# Mutational analysis of a minibinder against a YceI family protein

Target, a YceI family protein from Emcibacteraceae (possibly a single domain): MTRIFALLGLLLLFPQAGLSADWAVDPAKSRLGFSSIQTGQPFEGVFKNWSAKISLDPDDLSAASIRVEIDMASVDTSDMQRDSVLPEVEWFDVAHFPKAVFESKNVRLIEGNKYEAEGTLTIRGIGKKVLLPFTLEIDGAVAQAAGGLTLVRTDFGVGQNMWASGQWIGLEVKVTFEIRASTGE

Starting minibinder, 71 residues: EDEDEDEQELKALLFDFIMMFYMVKKTLKKGGGEEAEKEIEKILKYFKKKHPKHLPIFIFLLILLLRRLLR

Modelled complex:
Amino acid sequence: MTRIFALLGLLLLFPQAGLSADWAVDPAKSRLGFSSIQTGQPFEGVFKNWSAKISLDPDDLSAASIRVEIDMASVDTSDMQRDSVLPEVEWFDVAHFPKAVFESKNVRLIEGNKYEAEGTLTIRGIGKKVLLPFTLEIDGAVAQAAGGLTLVRTDFGVGQNMWASGQWIGLEVKVTFEIRASTGE
Amino acid sequence: EDEDEDEQELKALLFDFIMMFYMVKKTLKKGGGEEAEKEIEKILKYFKKKHPKHLPIFIFLLILLLRRLLR
């Protein structure tokens, strides 16, 4: 009891720099996007509204924590038809599943500035373990990360019934992101 | 070739017809009236922009759909 109390008192006197490097995402300089194929033609989309809670110290990855929440109704493919349909029950079903979530507590350095986050991506209520490669460059209090992965949308129940075959909309979805974040230090 | 281009144009047209039926049915399920008319006008504007030469057949098929749904 006494030793624990003294240790807690010492912690109050010092910044807790070793517990996390918390990064605040700048949404105006960040992008979460995807691309796919419609009737043989590529199209792109972005999610306009998402947030991220990022604790990541490149010098101590064991305490890394990443949680991204994506407002699925914020999808924008610059096409009224797609944007009217994607929120519907056969696709994202945003009335039932308003958010997609990526969560990871396992980040590894692969080489140089290349990292990999192992985590769970939940879309339309279906969670899948994924490996998310990304690059990270830190310059003072500013970090820039970029990465992506390829998903099969039907693994998440996205695009059901006649949409499941890939005849009209491709099954592969390439997700890309660019994140600029800063730390409050 | 020219055959591949015509087939792609037909695929895009068929897709847009299918999606149009889907969108109109969704709009009418929410209810009729002024809001439904505005939404259907957006669908017509979209189709006119992408497939201007096929607008008459699109309007004809839309009328048939509306008659079926309103009966």
């Amino acid at each position: 009891m006494t030793r624990i109390f003294a240790l807690l008192g010492l912690l109050l006197l010092f910044p807790q720099a070793g517990l996390s490097a918390d990064w605040a995402v700048d949404p105006a300089k960040s992008r979460l996007g995807f691309s796919s194929i419609q009737t043989g033609q590529p199209f792109e989309g972005v999610f306009k509204n998402w947030s991220a809670k990022i604790s990541l110290d490149p010098d101590d990855l064991s305490a890394a924590s990443i949680r991204v929440e994506i407002d699925m109704a914020s999808v924008d493919t610059s096409d009224m038809q797609r944007d009217s349909v994607l929120p519907e029950v056969e696709w994202f079903d945003v009335a039932h599943f308003p958010k997609a979530v990526f969560e990871s507590k396992n980040v590894r350095l692969i080489e140089g500035n290349k990292y990999e986050a192992e985590g769970t991506l939940t879309i339309r209520g279906i969670g899948k373990k994924v490996l998310l490669p990304f690059t990270l460059e830190i310059d003072g209090a500013v970090a820039q990360a970029a990465g992506g992965l390829t998903l099969v949308r039907t693994d998440f129940g996205v695009g059901q019934n006649m949409w499941a075959s890939g005849q009209w909309i491709g099954l592969e979805v390439k997700v890309t992101f660019e994140i600029r974040a800063s730390t409050g230090e | 070739e020219d055959e591949d281009e015509d087939e792609q144009e037909l695929k895009a047209l068929l897709f847009d017809f299918i999606m149009m039926f889907y969108m109109v049915k969704k709009t009418l399920k929410k209810g009729g009236g002024e809001e439904a008319e505005k939404e259907i006008e957006k669908i017509l504007k979209y189709f006119k922009k992408k497939h201007p030469k096929h607008l008459p057949i699109f309007i004809f098929l839309l009328i048939l759909l509306l008659r079926r749904l309103l009966r």

The binder meets the target mainly through helix 1. Binder L14, F15 and I18 lie against a largely nonpolar patch formed by target loop residues T39, M162, W163, W168 and I169. Binder D16, M19, Y22 and M23, with Y46 from helix 2, engage the target stretch from D79 to E88, and binder K26 forms a salt bridge with target E88.

All structures and binding outcomes here are predictions, with no experimental measurement behind them. Each design is built on, and compared with, the best design so far, called the template. All mutations are in the binder.

## Helix 1 along the target surface

The first design, Q8->T with M19->Y, rates as a heavy loss for predicted binding. In the template, Q8 only grazes target T39, G40 and Q41, whereas M19 rests against target Q81, V85 and W163. The mutant cannot be placed reliably on the target. A rigid ring may fit poorly where flexible methionine sat, although the two mutations are not separated.

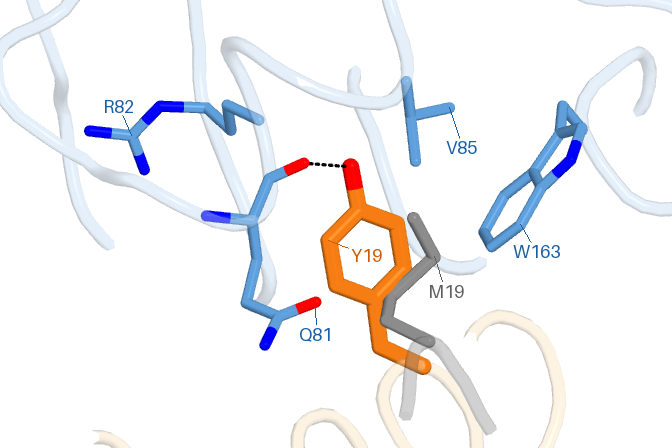
M19->Y beside target Q81, R82, V85 and W163, with the old side chain gray, the new one orange and target residues blue. Each close-up shows one of several predicted models, with close polar atoms joined by dashes; the text follows the consensus of the predictions, so the two can differ.

K11->R appears to be neutral for predicted binding. The lysine brushes target T39 and W168, while the arginine settles more fully against T39. The charge is conserved and the added contact brings no clear benefit, so the template stays.

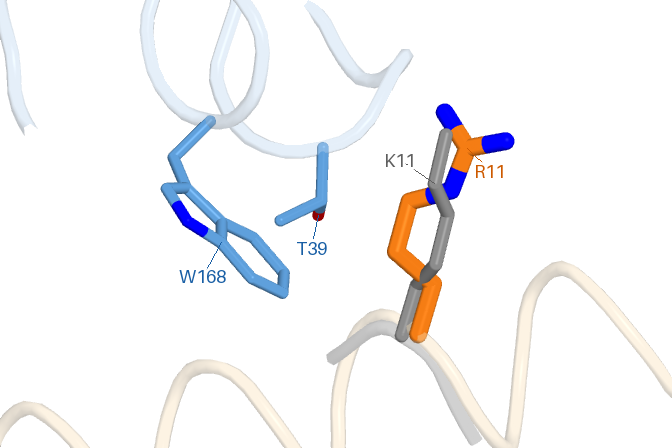
K11->R with target T39 and W168.

With Q8->Y and D16->T applied, modelled binding is reduced. No dependable complex emerges. Q8 had only marginal contacts, but D16 hydrogen-bonded to target Q81. Threonine is uncharged and less suited to a helix, so losing that bond is a plausible cause, though the bulky tyrosine may contribute.

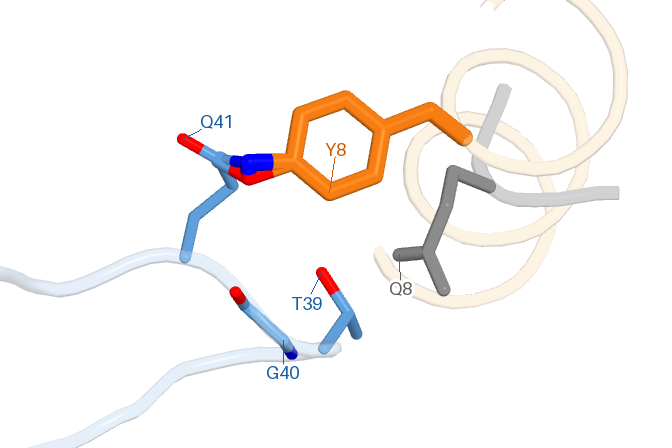
Q8->Y with target T39, G40 and Q41.

With K11->E and K26->N, the binder is expected to bind about as before. E11 leans on target W168, while the short, neutral N26 loses the salt bridge and scarcely reaches target E88. Binder Y22 gains a hydrogen bond to target E90 and contact with target W163, which may compensate. Neither mutation is kept.

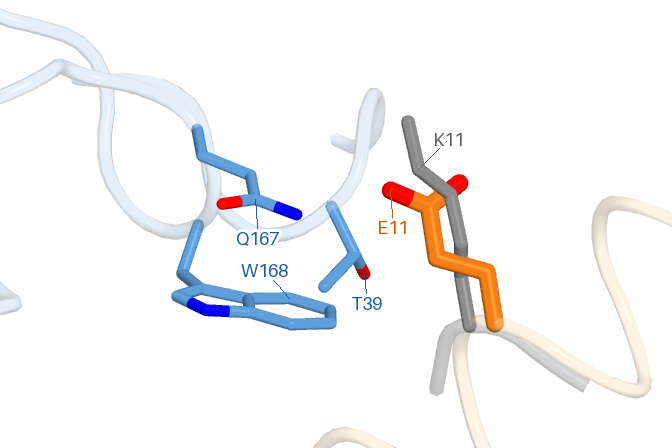
K11->E with target T39, Q167 and W168.

K11->R with A12->I counts as a gain for predicted binding. R11 again rests on target T39, and I12 adds a light touch on target Q41 to alanine's slight contact with T39. Because K11->R alone was neutral, the gain presumably comes from isoleucine or from the pairing, perhaps through extra nonpolar surface at the interface edge. Both mutations enter the template.

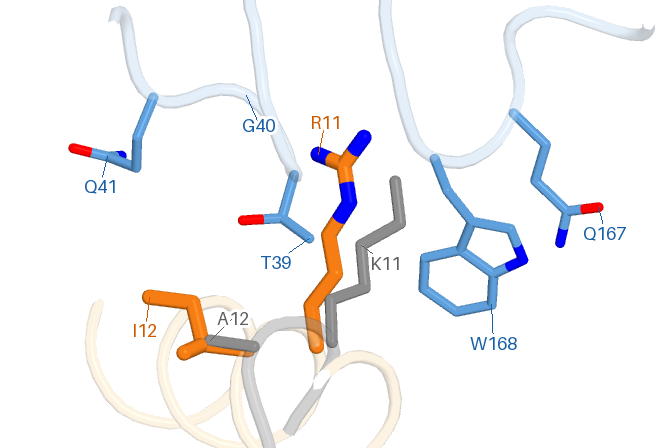
K11->R and A12->I with target T39, G40, Q41, Q167 and W168.

## Helix 2 and the far end of helix 1

The combination of K29->R, F47->Y and H54->Y appears to boost computed binding. On helix 2, F47 had no stable target contact, but the hydroxyl of Y47 hydrogen-bonds to target Q81. Positions 29 and 54 stay clear of the target in this model, and binder M23 loses contact with target M80. The new bond is an attractive explanation, but no design isolates it. All three mutations are carried forward.

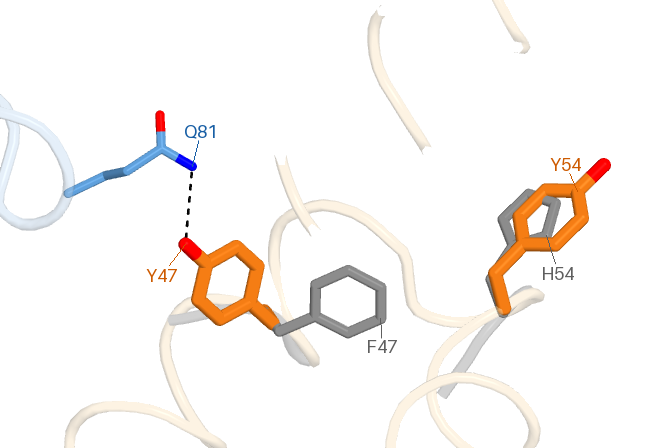
F47->Y and H54->Y, with target Q81.

With L28->F applied, predicted binding is enhanced. Neither side chain at this helix 1 position makes lasting contact with the target, so the contacts do not explain the gain. An effect on the binder's own packing is possible. F28 joins the template.

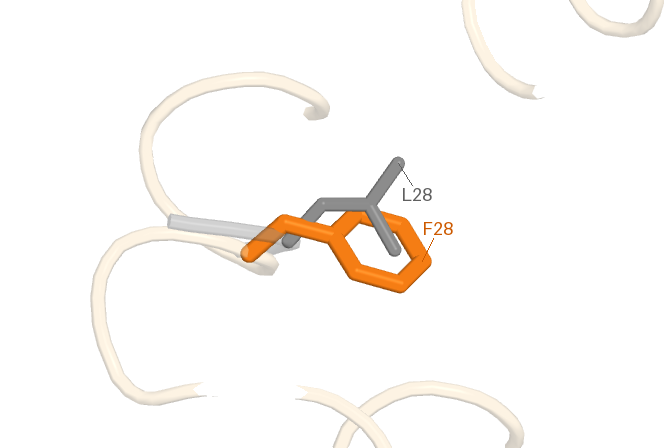
L28->F, with no target residue near enough to be drawn.

## The middle of helix 1

With F15->N, D16->N and K26->L, the binder is expected to bind far less avidly. The model finds no trustworthy binding arrangement. In the template, F15 sits among target Q38, T39, Q81, W163, W168 and I169, D16 bonds to target Q81, and K26 pairs with target E88 and the backbone of target S84. Small, polar asparagine cannot supply the nonpolar surface of F15. Since an earlier design tolerated losing the K26 salt bridge, position 15 is the leading suspect, though not a proven one.

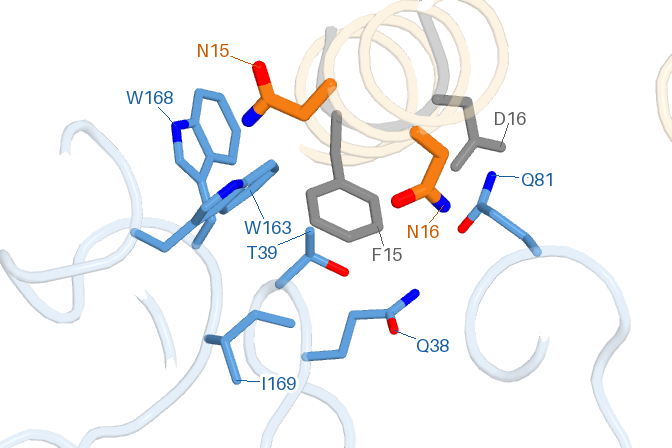
F15->N and D16->N laid onto the template's pose, with target Q38, T39, Q81, W163, W168 and I169.

I12->Y with M19->T ranks as a large loss for predicted binding. This design also lacks a reliable placement. I12 only skimmed target T39, whereas M19 spanned target Q81, V85 and W163. Short, branched threonine probably cannot cover that span, although tyrosine at position 12 could also interfere.

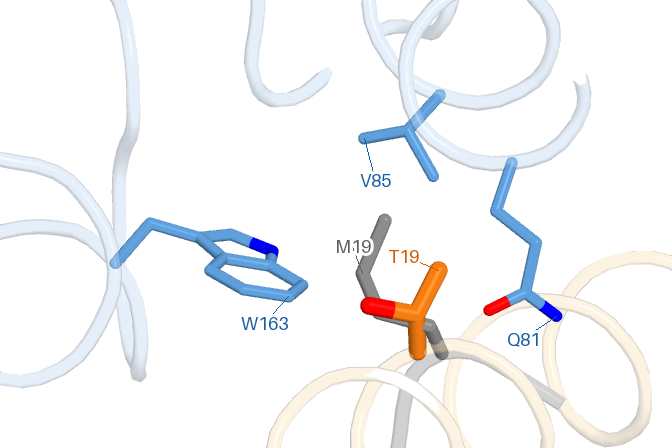
M19->T with target Q81, V85 and W163.

I18->L with K50->L appears to compromise modelled binding. I18 lies against target M162, W163 and W168, and leucine keeps M162 and W168 but loses W163. On helix 2, position 50 just grazes target Q81 with either side chain, while binder Y47 gains contact with that glutamine. The lost tryptophan contact suggests that side-chain shape matters at position 18, but K50->L may share the blame. The template is unchanged.

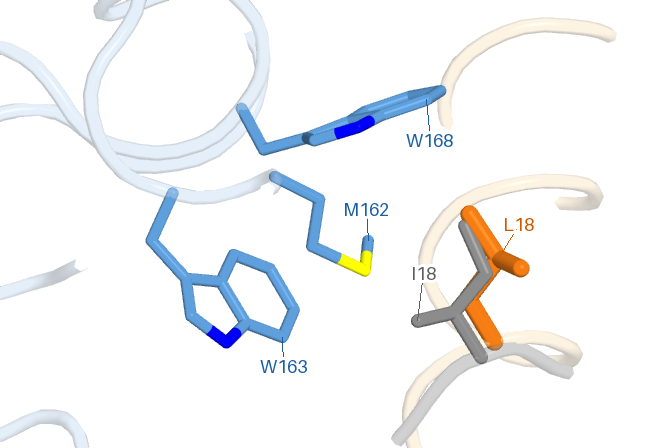
I18->L with target M162, W163 and W168.

With I18->P alone, predicted binding is sharply reduced. No credible complex remains. Proline offers less surface to target M162, W163 and W168, and it lacks the backbone amide hydrogen that a helix needs. It probably distorts helix 1 in the middle of the binding face.

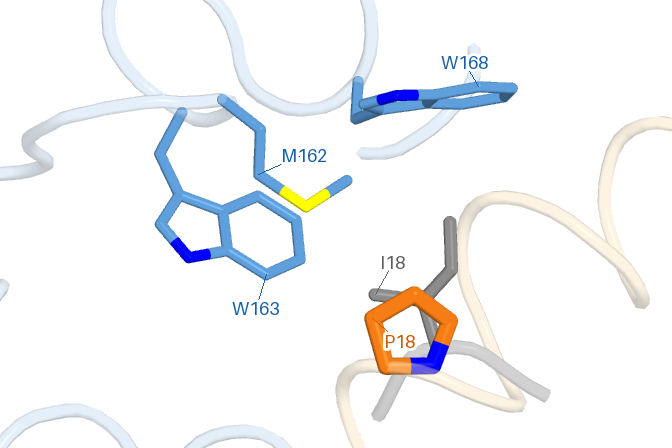
I18->P with target M162, W163 and W168.

With M19->W and K26->R, the binder is expected to hold the target much less tightly. R26 preserves the lysine's bonds to target S84 and E88. W19 keeps target Q81 and W163 but exchanges V85 for R82. Binder M23 loses target S84, while binder Y46 gains a hydrogen bond to target Q81. The large indole seems the likelier cause. With tyrosine, threonine and tryptophan all appearing in much poorer designs, position 19 may need methionine's combination of length and flexibility.

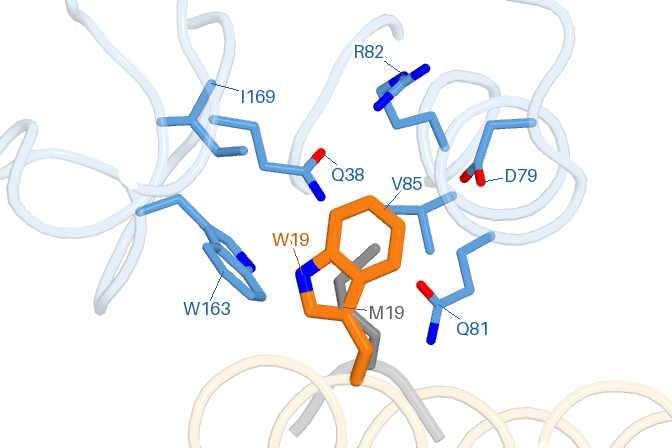
M19->W with target Q38, D79, Q81, R82, V85, W163 and I169.

## The tryptophan patch and the binder's periphery

L14->R with L69->F qualifies as a gain for predicted binding. Arginine keeps the leucine's contact with target W168, and position 69, on helix 3, stays away from the target. A guanidinium group can interact favorably with an indole ring, but the contacts neither establish this nor apportion the gain. Both mutations pass into the template.

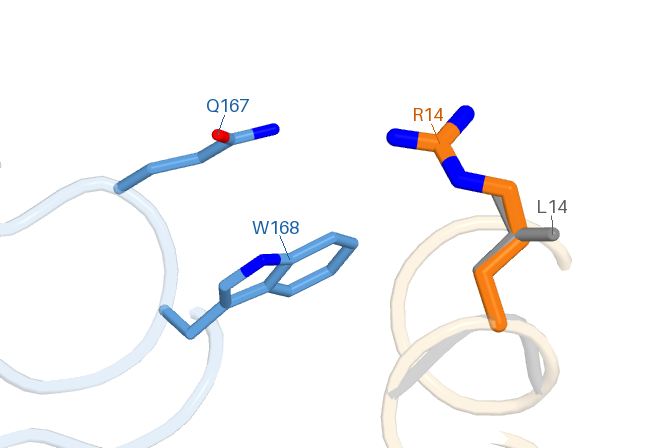
L14->R with target Q167 and W168.

The set E1->N, F17->L and R71->Q appears neutral for computed binding. The two terminal residues and position 17 on helix 1 make no persistent target contact before or after mutation, consistent with the unchanged result. None is retained.

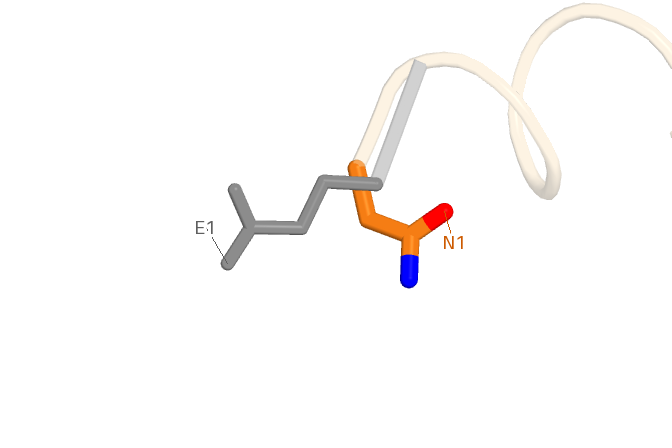
E1->N, with no target residue within drawing range.

With I18->P and G31->Y applied, predicted binding falls steeply. The complex is again too uncertain to interpret. G31 lies in a loop without stable target contact, while I18 engaged target M162, W163 and W168. Proline alone caused a large loss in an earlier template and is probably sufficient here.

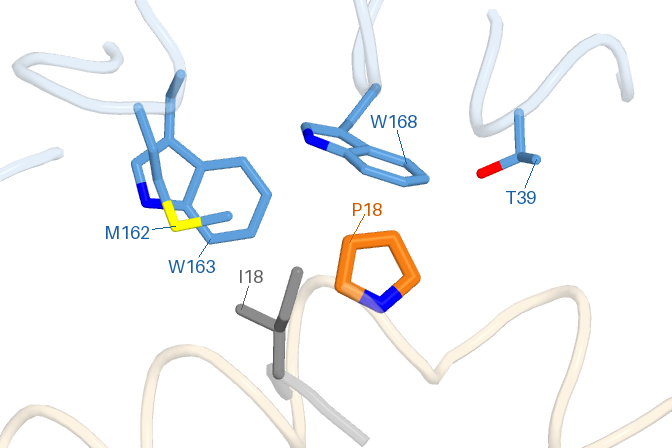
I18->P with target T39, M162, W163 and W168.

## The resulting complex

The best design overall carries K11->R, A12->I, L14->R, L28->F, K29->R, F47->Y, H54->Y and L69->F. Its predicted binding is far better than that of the start, and its interface is modelled with confidence.

Final sequence: EDEDEDEQELRILRFDFIMMFYMVKKTFRKGGGEEAEKEIEKILKYYKKKHPKYLPIFIFLLILLLRRFLR

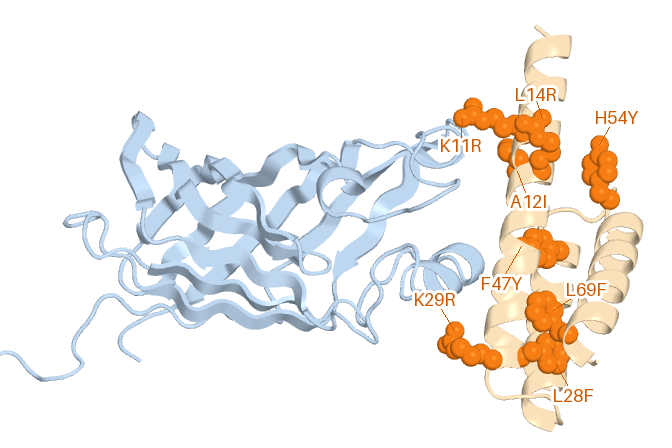
The final complex, with the target pale blue, the binder pale orange and side chains that differ from the start as orange spheres.

## What the target wants from a binder

The predictions favor an unbroken helix 1 with a nonpolar center. That means an aromatic F15 against target W163, W168 and I169, a branched I18 against target M162 and both tryptophans, and a slender M19 reaching target V85. Binder M23 extends this surface over target M80, Q81 and S84.

Polar partners surround that center in the final model. Binder D16 and Y47 hydrogen-bond to target Q81, binder Y46 to target D79, and binder Y22 to target E90. Binder K26 and R29 form salt bridges with target E88, although the K26 bridge appears replaceable. At the other edge, arginines at binder positions 11 and 14 lie against target W168, and isoleucine at 12 accompanies a predicted gain. Phenylalanine at 28 also helps in the models, without a steady target contact.

The predictions argue most directly against proline at position 18. They also disfavor leucine there, bulky rings or threonine at 19, asparagine at 15 and loss of the aspartate at 16, although each of these was tested only alongside other mutations.